The target is a thioesterase domain-containing protein.

Target sequence: MSNEEHYRKLERMYASAPCNKYYAPTLQVGDGHAELIIPIRSDFFHSAGAVHGTVYFKALDDAAFFAVSSLVDDVFVLTVSFNIYLTRPISEGKMKSIGRVVHRSQRVFVAESEVVDSKGREIARGSGTFIRSTIPLSPEVNYNSIQ

Starting binder: DIRIYENEDWAAVVKPDKIAGTVRITIILFVKDEDGDDTFAVIIIIIPKEKFDKLSSLTVDATANGQDHNVELIF

Predicted starting complex, target first:
């Protein structure tokens, strides 16, 4: 299987995840990096009228997670820990999250991510530690070829 | 500088946090749960950068699910 096939399968797996019916993200995976877009909706807002921190974490973790997953072609990956800094509120447009692997070993990966708004301004950043799981990447998790 | 230490029983990630002015040490202990399935426990140690720069080593003895781990990090 080529690296390109792996990236496209990861994107299909992500699109099929039940939680993504709510967030409606788009994902692009490459070699040790990933880009994620979440369009802003008012049902993401806390009572003060801006996007809740949970959506920031979704964007940060998934971009970093799939950056790591681009380098792991046999098993699903697990987030062990993730620290975030929320640096600017957002209430319109879209979140663009950019994740990259910054360090790795055989079993453990460190990836960073940042989120920008539609004007390219940083609104969040974070860093996570990830490990290999024992869950195979297979059709059972929707790691699918084009049909 | 990010550093990873690992063996078959545990792993550790040493990661600077320039915003907080600290070093985060994430220790992952590989263990079995009650059903014999693979899982892990996590220890997070956060040290001010100034104190970390003076450390030559760190040793952690921990027990998770009745499984002992001796973690030794040499900086």
């Amino acid at each position: 299987m080529s690296n390109e096939e792996h990236y496209r399968k990861l994107e299909r797996m992500y699109a099929s995840a039940p939680c993504n019916k709510y967030y409606a993200p788009t994902l692009q995976v490459g070699d040790g990096h990933a880009e994620l877009i979440i369009p802003i909706r008012s049902d993401f807002f806390h009572s003060a009228g801006a996007v809740h921190g949970t959506v920031y974490f979704k964007a940060l973790d998934d971009a970093a997670f799939f950056a790591v997953s681009s380098l792991v072609d046999d098993v699903f990956v697990l987030t062990v820990s993730f620290n975030i800094y929320l640096t600017r509120p957002i209430s319109e447009g879209k979140m663009k999250s950019i994740g990259r692997v910054v360090h790795r070993s055989q079993r453990v990966f460190v990836a960073e991510s940042e989120v920008v708004d539609s004007k390219g301004r940083e609104i969040a950043r974070g860093s996570g530690t990830f490990i290999r799981s024992t869950i195979p990447l297979s059709p059972e998790v929707n790691y699918n070829s084009i049909q | 500088d990010i550093r990873i230490y690992e063996n078959e029983d545990w792993a550790a990630v040493v990661k600077p946090d320039k915003i907080a002015g600290t070093v985060r040490i994430t220790i992952i202990l590989f263990v079995k749960d009650e059903d014999g399935d693979d899982t892990f426990a996590v220890i997070i140690i956060i040290i001010p950068k100034e104190k970390f720069d003076k450390l030559s080593s760190l040793t952690v003895d921990a027990t998770a699910n009745g499984q002992d781990h001796n973690v030794e990090l040499i900086f």

Nothing here is measured in a lab: the structures are predicted, and each effect is called from how the model scores the interface.

What does Ile4Arg/Glu6Asp/Arg24Glu do to the starting binder?

Result: It is predicted to bind worse. Arg4 gains a hydrogen bond to the target's Arg104 backbone but loses isoleucine's contact with target Val108. Asp6 still bonds to target Ser105, and Glu24 now bonds to target Asn83. Extra hydrogen bonds need not mean a better design. Only mutants that beat the current lead are kept, so the starting binder stays.

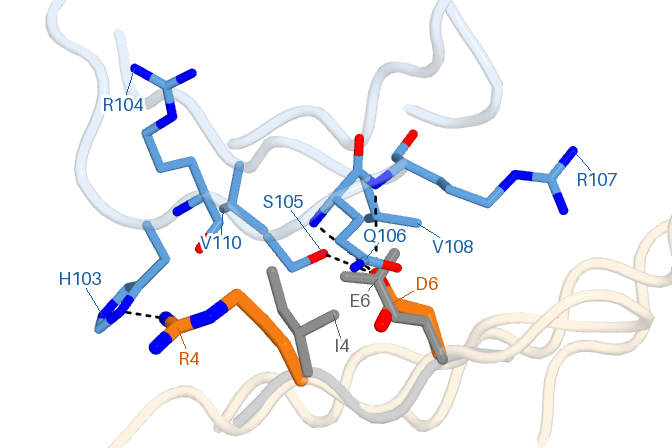
Ile4Arg and Glu6Asp beside target residues His103 to Val108, with old side chains gray, new ones orange and target residues blue. These views use one predicted model apiece and draw its polar contacts as dashes; the discussion ignores those that don't recur across predictions.

How does Glu6Asn fare alone?

Result: It comes out behind in the prediction. Glu6, on the binder's first strand, hydrogen-bonds to the target's Ser105 and Gln106 backbone. Shorter, uncharged asparagine may be a poor stand-in, though the model cannot place this mutant reliably.

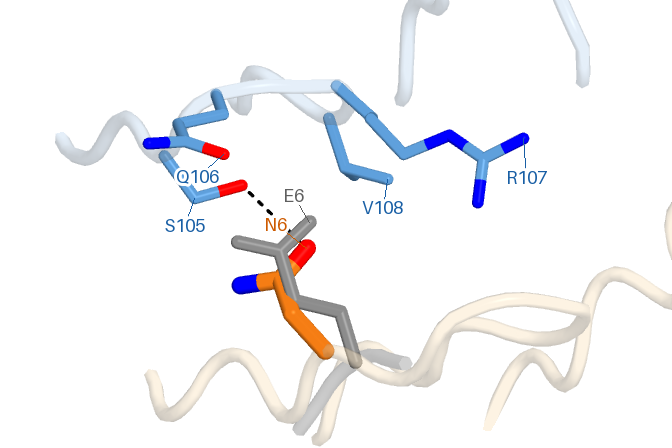
Glu6Asn next to the target's Ser105 and Gln106.

What about Val13Ile/Phe40Arg, on the second and fourth strands?

Result: The pair is predicted to diminish binding. In the current lead, Val13 rests on target Val110, and Phe40 on target Val80 and Ile131. The new contacts are uncertain, but a charged arginine plausibly suits those hydrophobic partners poorly.

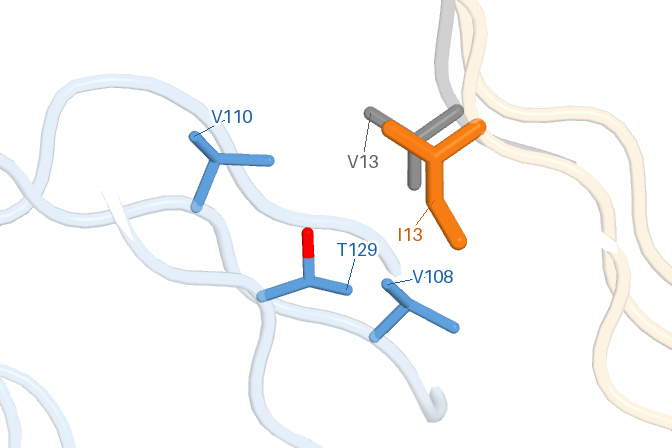
Val13Ile near the target's Val108, Val110 and Thr129.

What happens with Ile4Phe?

Result: This mutant is far inferior by the score. Ile4 nestles against the target's His103, Arg104, Ser105 and Val108. With phenylalanine the model finds no convincing placement, perhaps because a rigid ring cannot fit where the smaller, branched side chain does.

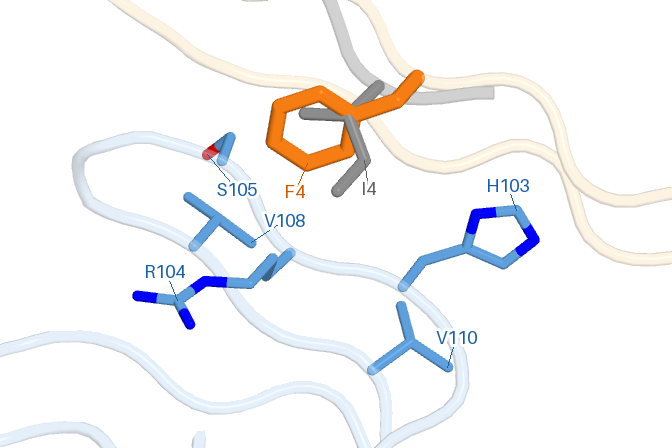
Ile4Phe among the target's His103, Arg104, Ser105 and Val108.

Where does Glu8Lys/Asp17Ala/Ile28Arg land?

Result: It comes out far behind in the prediction, with no trustworthy structure. The binder's Glu8 only grazes the target, but Asp17 hydrogen-bonds to target Tyr85 and Ile28 lies against target Val80. Alanine's side chain cannot make that bond, and arginine brings charge to a greasy contact, so either could contribute.

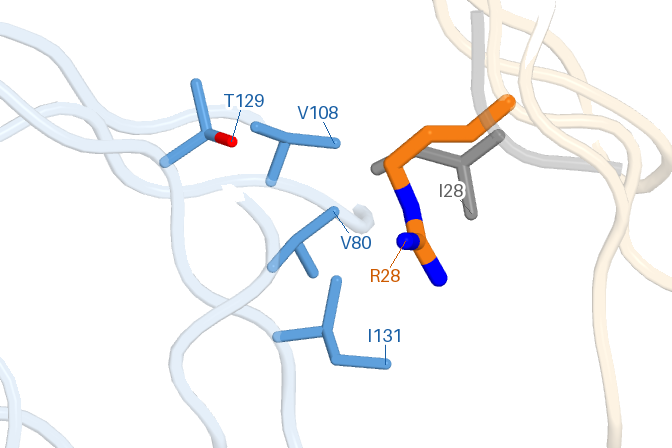
Ile28Arg with the target's Val80, Val108 and Ile131.

How does Arg3Glu/Glu6Ser/Thr26Ala compare?

Result: It is predicted to bind much worse. The binder's Arg3 and Thr26 hardly reach the target, which casts suspicion on replacing the hydrogen-bonding Glu6. With three mutations and an uncertain structure, that remains a guess.

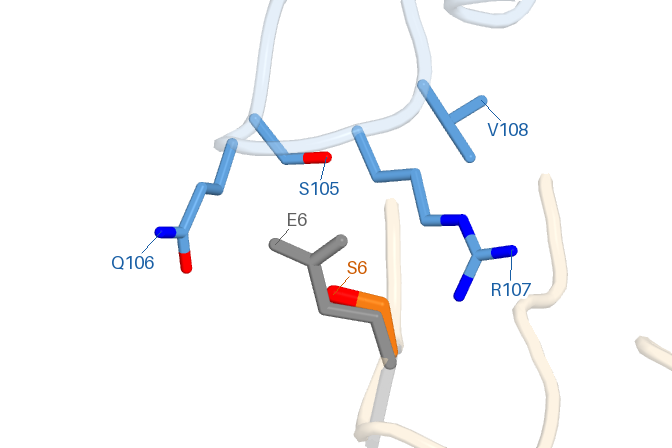
Glu6Ser beside the target's Ser105, Gln106 and Arg107.

What is the effect of Glu6Tyr/Phe40Met?

Result: The combination is predicted to be very harmful. A bulky ring replaces the carboxylate facing target Ser105, while a flexible chain replaces the ring on target Val80 and Ile131. Both could disturb the fit, but the model offers no dependable view.

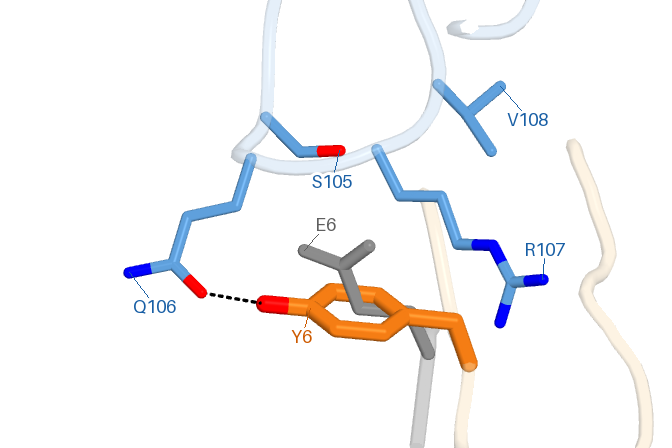
Glu6Tyr near target residues Ser105 to Val108.

What does Phe30Trp do on the third strand?

Result: It is predicted to bind better and becomes the current lead. Phe30 leans on target Arg107, whereas tryptophan also reaches target Ile131, so its larger ring probably covers more hydrophobic surface. Elsewhere, the binder's Lys15 trades a hydrogen bond to target Ser127 for a salt bridge with target Glu112.

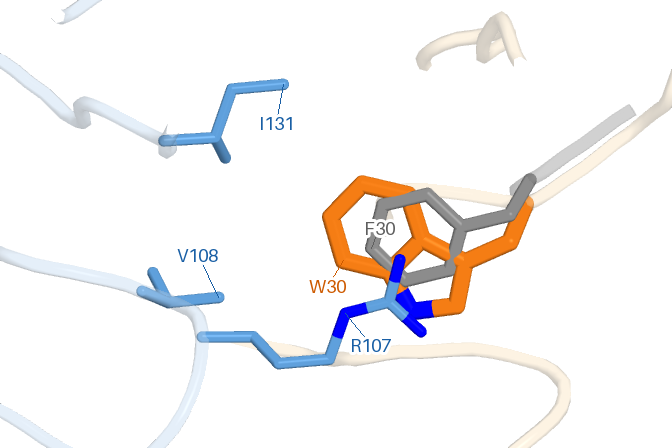
Phe30Trp against the target's Arg107, Val108 and Ile131.

With Trp30 in place, how does Glu6Trp/Ala20Leu fare?

Result: It is far inferior by the score. Trp6 lies against the target's Ser105 and Gln106 without glutamate's hydrogen bond, and Leu20, in a loop, makes fuller contact with target Tyr85. The added packing apparently cannot offset the lost bond and some lost packing at the binder's Lys15.

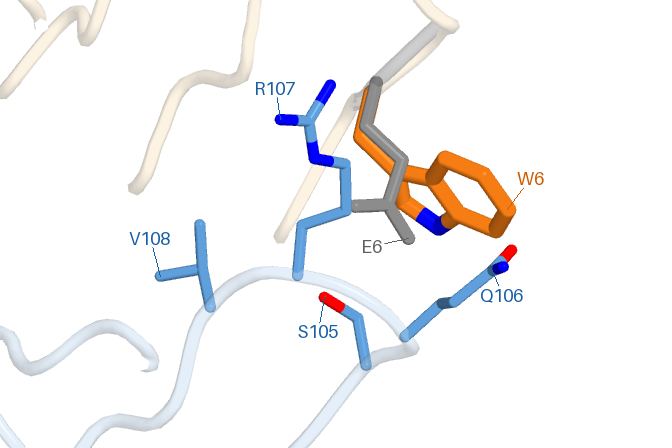
Glu6Trp alongside the target's Ser105 and Gln106.

What about Ala11Lys, on the second strand?

Result: It is predicted to diminish binding sharply. Ala11 only brushes target Val108, yet with lysine the binder cannot be placed with confidence. There may be no room for a long, charged side chain beside that valine.

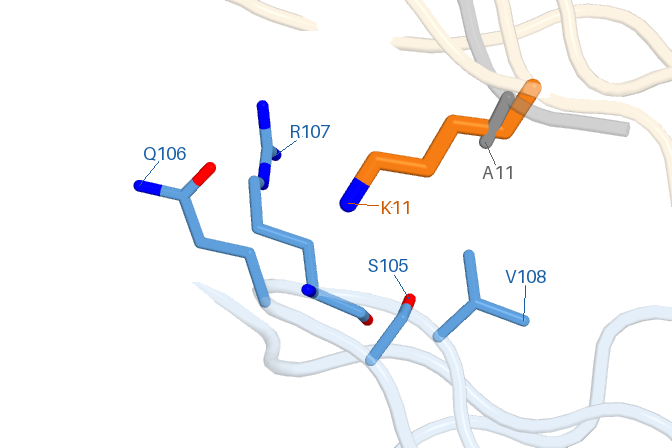
Ala11Lys near the target's Arg107 and Val108.

What comes of Ile4Tyr/Lys15Arg?

Result: The mutant falls far behind in the prediction. Tyr4 gains a hydrogen bond to target Ser105 but loses touch with target Arg104. Arg15 keeps the salt bridge to target Glu112 and bonds to target Ser127, while leaving target Val110. These trades hardly explain so large a drop, though Ile4Phe also suggests that rings fit position 4 badly.

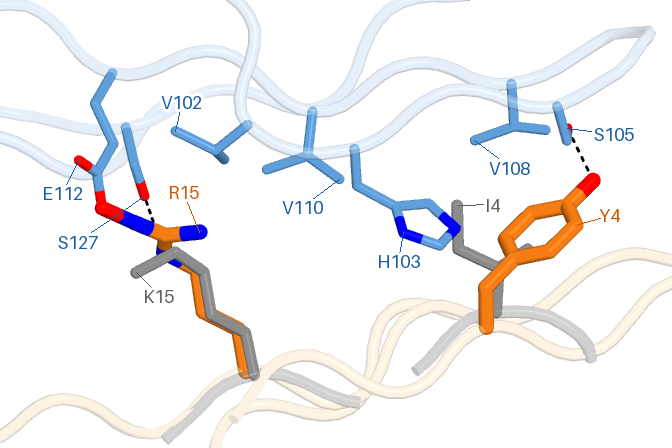
Ile4Tyr and Lys15Arg with the target's His103, Ser105, Glu112 and Ser127.

How does Glu6Ser do by itself?

Result: It is predicted to be harmful. Serine seems too short to keep the hydrogen bond to target Ser105, which it scarcely reaches. The binder's Lys15 and Arg24 also lose some packing.

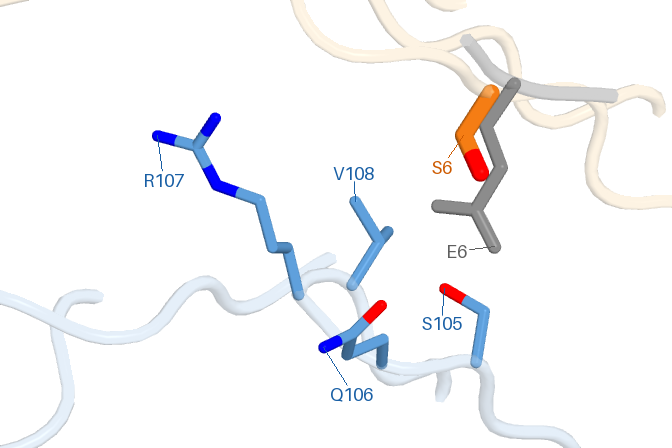
Glu6Ser facing target residues Ser105 to Val108.

Where does Ala20Phe/Phe40Leu stand?

Result: It is inferior by the score. Phe20 settles against target Tyr85, and Leu40 keeps both target partners, Val80 and Ile131. The cost may be indirect, since the binder's Ile19 loses target Arg125 and its Val42 loses target Val80, even as new backbone hydrogen bonds form with target Arg107.

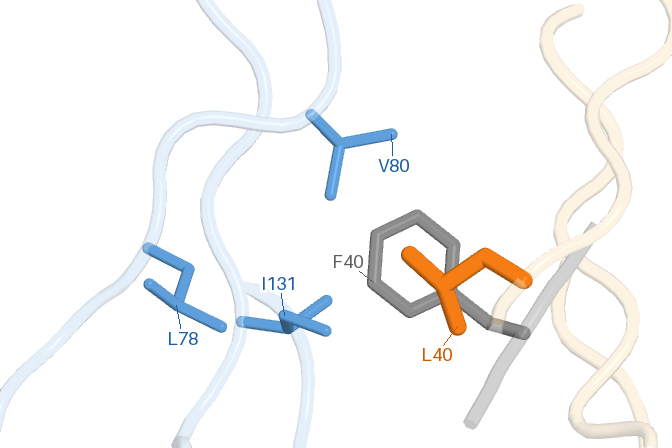
Phe40Leu beside the target's Leu78, Val80 and Ile131.

What happens with Ile2Thr/Val13Gln?

Result: It is predicted to bind far worse. Both original side chains touch target Val110, and Ile2 also meets target Val102 and His103. The mutant's structure is unreliable, but polar replacements would be expected to weaken this largely hydrophobic cluster.

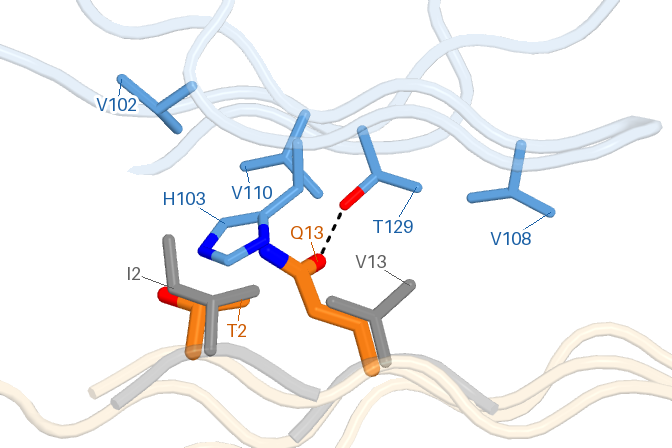
Ile2Thr and Val13Gln around the target's Val102, His103 and Val110.

How does Ala20Gln/His69Phe compare?

Result: It comes out ahead in the prediction, and both mutations join the current lead. Where alanine skims target Tyr85, glutamine both lies against it and hydrogen-bonds to it. Position 69, on the sixth strand, has no consistent target contact before or after. Gln20 is thus the likelier contributor, although neither mutation is tested alone.

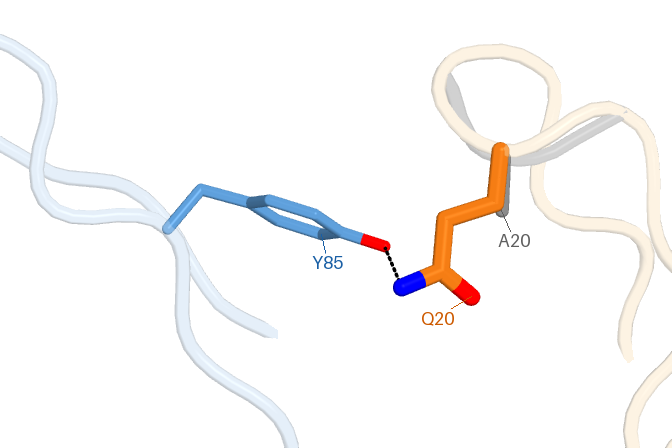
Ala20Gln next to the target's Tyr85.

What is the effect of Gln20Gly/Asp38Leu/Val42Thr?

Result: The trio is predicted to diminish binding greatly. Gly20 gives up the bond and packing with target Tyr85, and the more polar Thr42 nearly loses valine's contact with target Val80. Binder position 38 stays marginal either way, so those two losses are the more plausible causes.

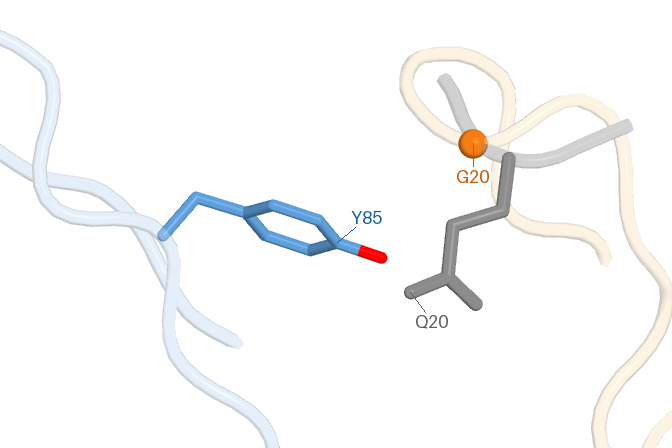
Gln20Gly beside the target's Tyr85.

What about Ile19Leu/Gln20Thr/Trp30Phe?

Result: This mutant is far inferior by the score, and its placement is uncertain. It alters two loop residues that hold target Tyr85 and shrinks the ring that reaches target Ile131. Undoing Phe30Trp probably accounts for some of the drop.

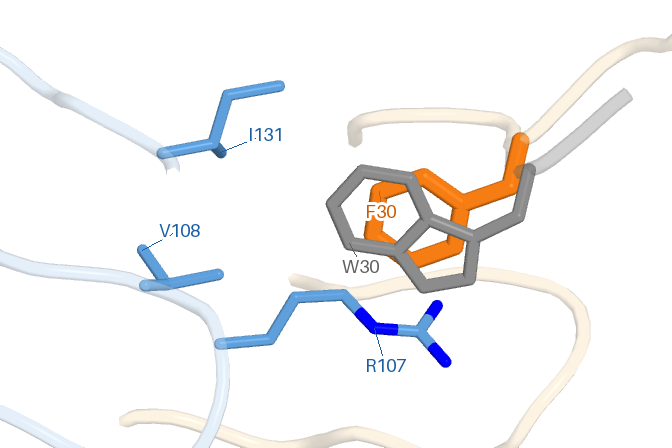
Trp30Phe near the target's Arg107, Val108 and Ile131.

Where does Arg3Glu/Arg24Lys/Thr26Asp land?

Result: It is predicted to boost binding, and all three mutations are kept. On the third strand, Arg24 simply rests on target Asn83, whereas Lys24 hydrogen-bonds to target Ser81 and Asn83. Asp26 turns threonine's glancing contacts with target Ser81 and Thr129 into hydrogen bonds. Binder position 3 stays peripheral, so this polar network probably explains the gain, though no mutation is isolated.

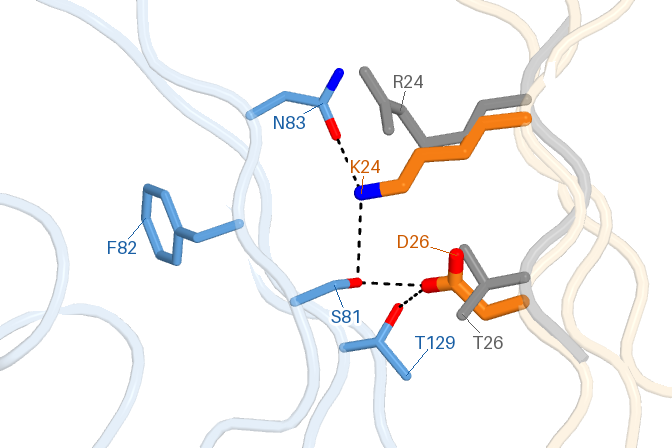
Arg24Lys and Thr26Asp across from the target's Ser81, Asn83 and Thr129.

That mutant is the best design overall. It carries Arg3Glu/Ala20Gln/Arg24Lys/Thr26Asp/Phe30Trp/His69Phe, has a confidently modelled interface, and is predicted to bind far better than the starting binder.

Final binder: DIEIYENEDWAAVVKPDKIQGTVKIDIILWVKDEDGDDTFAVIIIIIPKEKFDKLSSLTVDATANGQDFNVELIF

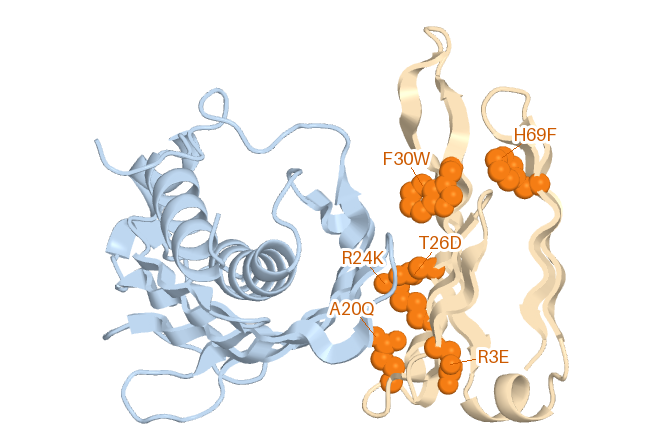
The final complex, with the target pale blue, the binder pale orange and side chains that differ from the start as orange spheres.

Against this target, the predictions favor hydrophobic side chains over its valines and Ile131. The binder's Ile2 covers target Val110, its Ile4 and Ile28 meet target Val108, and its Ile28 and Val42 cover target Val80. Rings suit binder positions 30 and 40, where tryptophan and phenylalanine both reach target Ile131.

For the target's polar residues, the predictions favor hydrogen-bonding partners with enough reach: binder Glu6 for target Ser105, binder Lys15 for target Ser127, binder Asp17 and Gln20 for target Tyr85, and binder Lys24 and Asp26 for the target's patch of Ser81, Asn83 and Thr129.

In the binder, they argue most directly against a ring at position 4, lysine at position 11 and replacing Glu6. More tentatively, since the evidence comes from combined mutations, they discourage charged or polar side chains at hydrophobic positions 2, 13, 28, 40 and 42.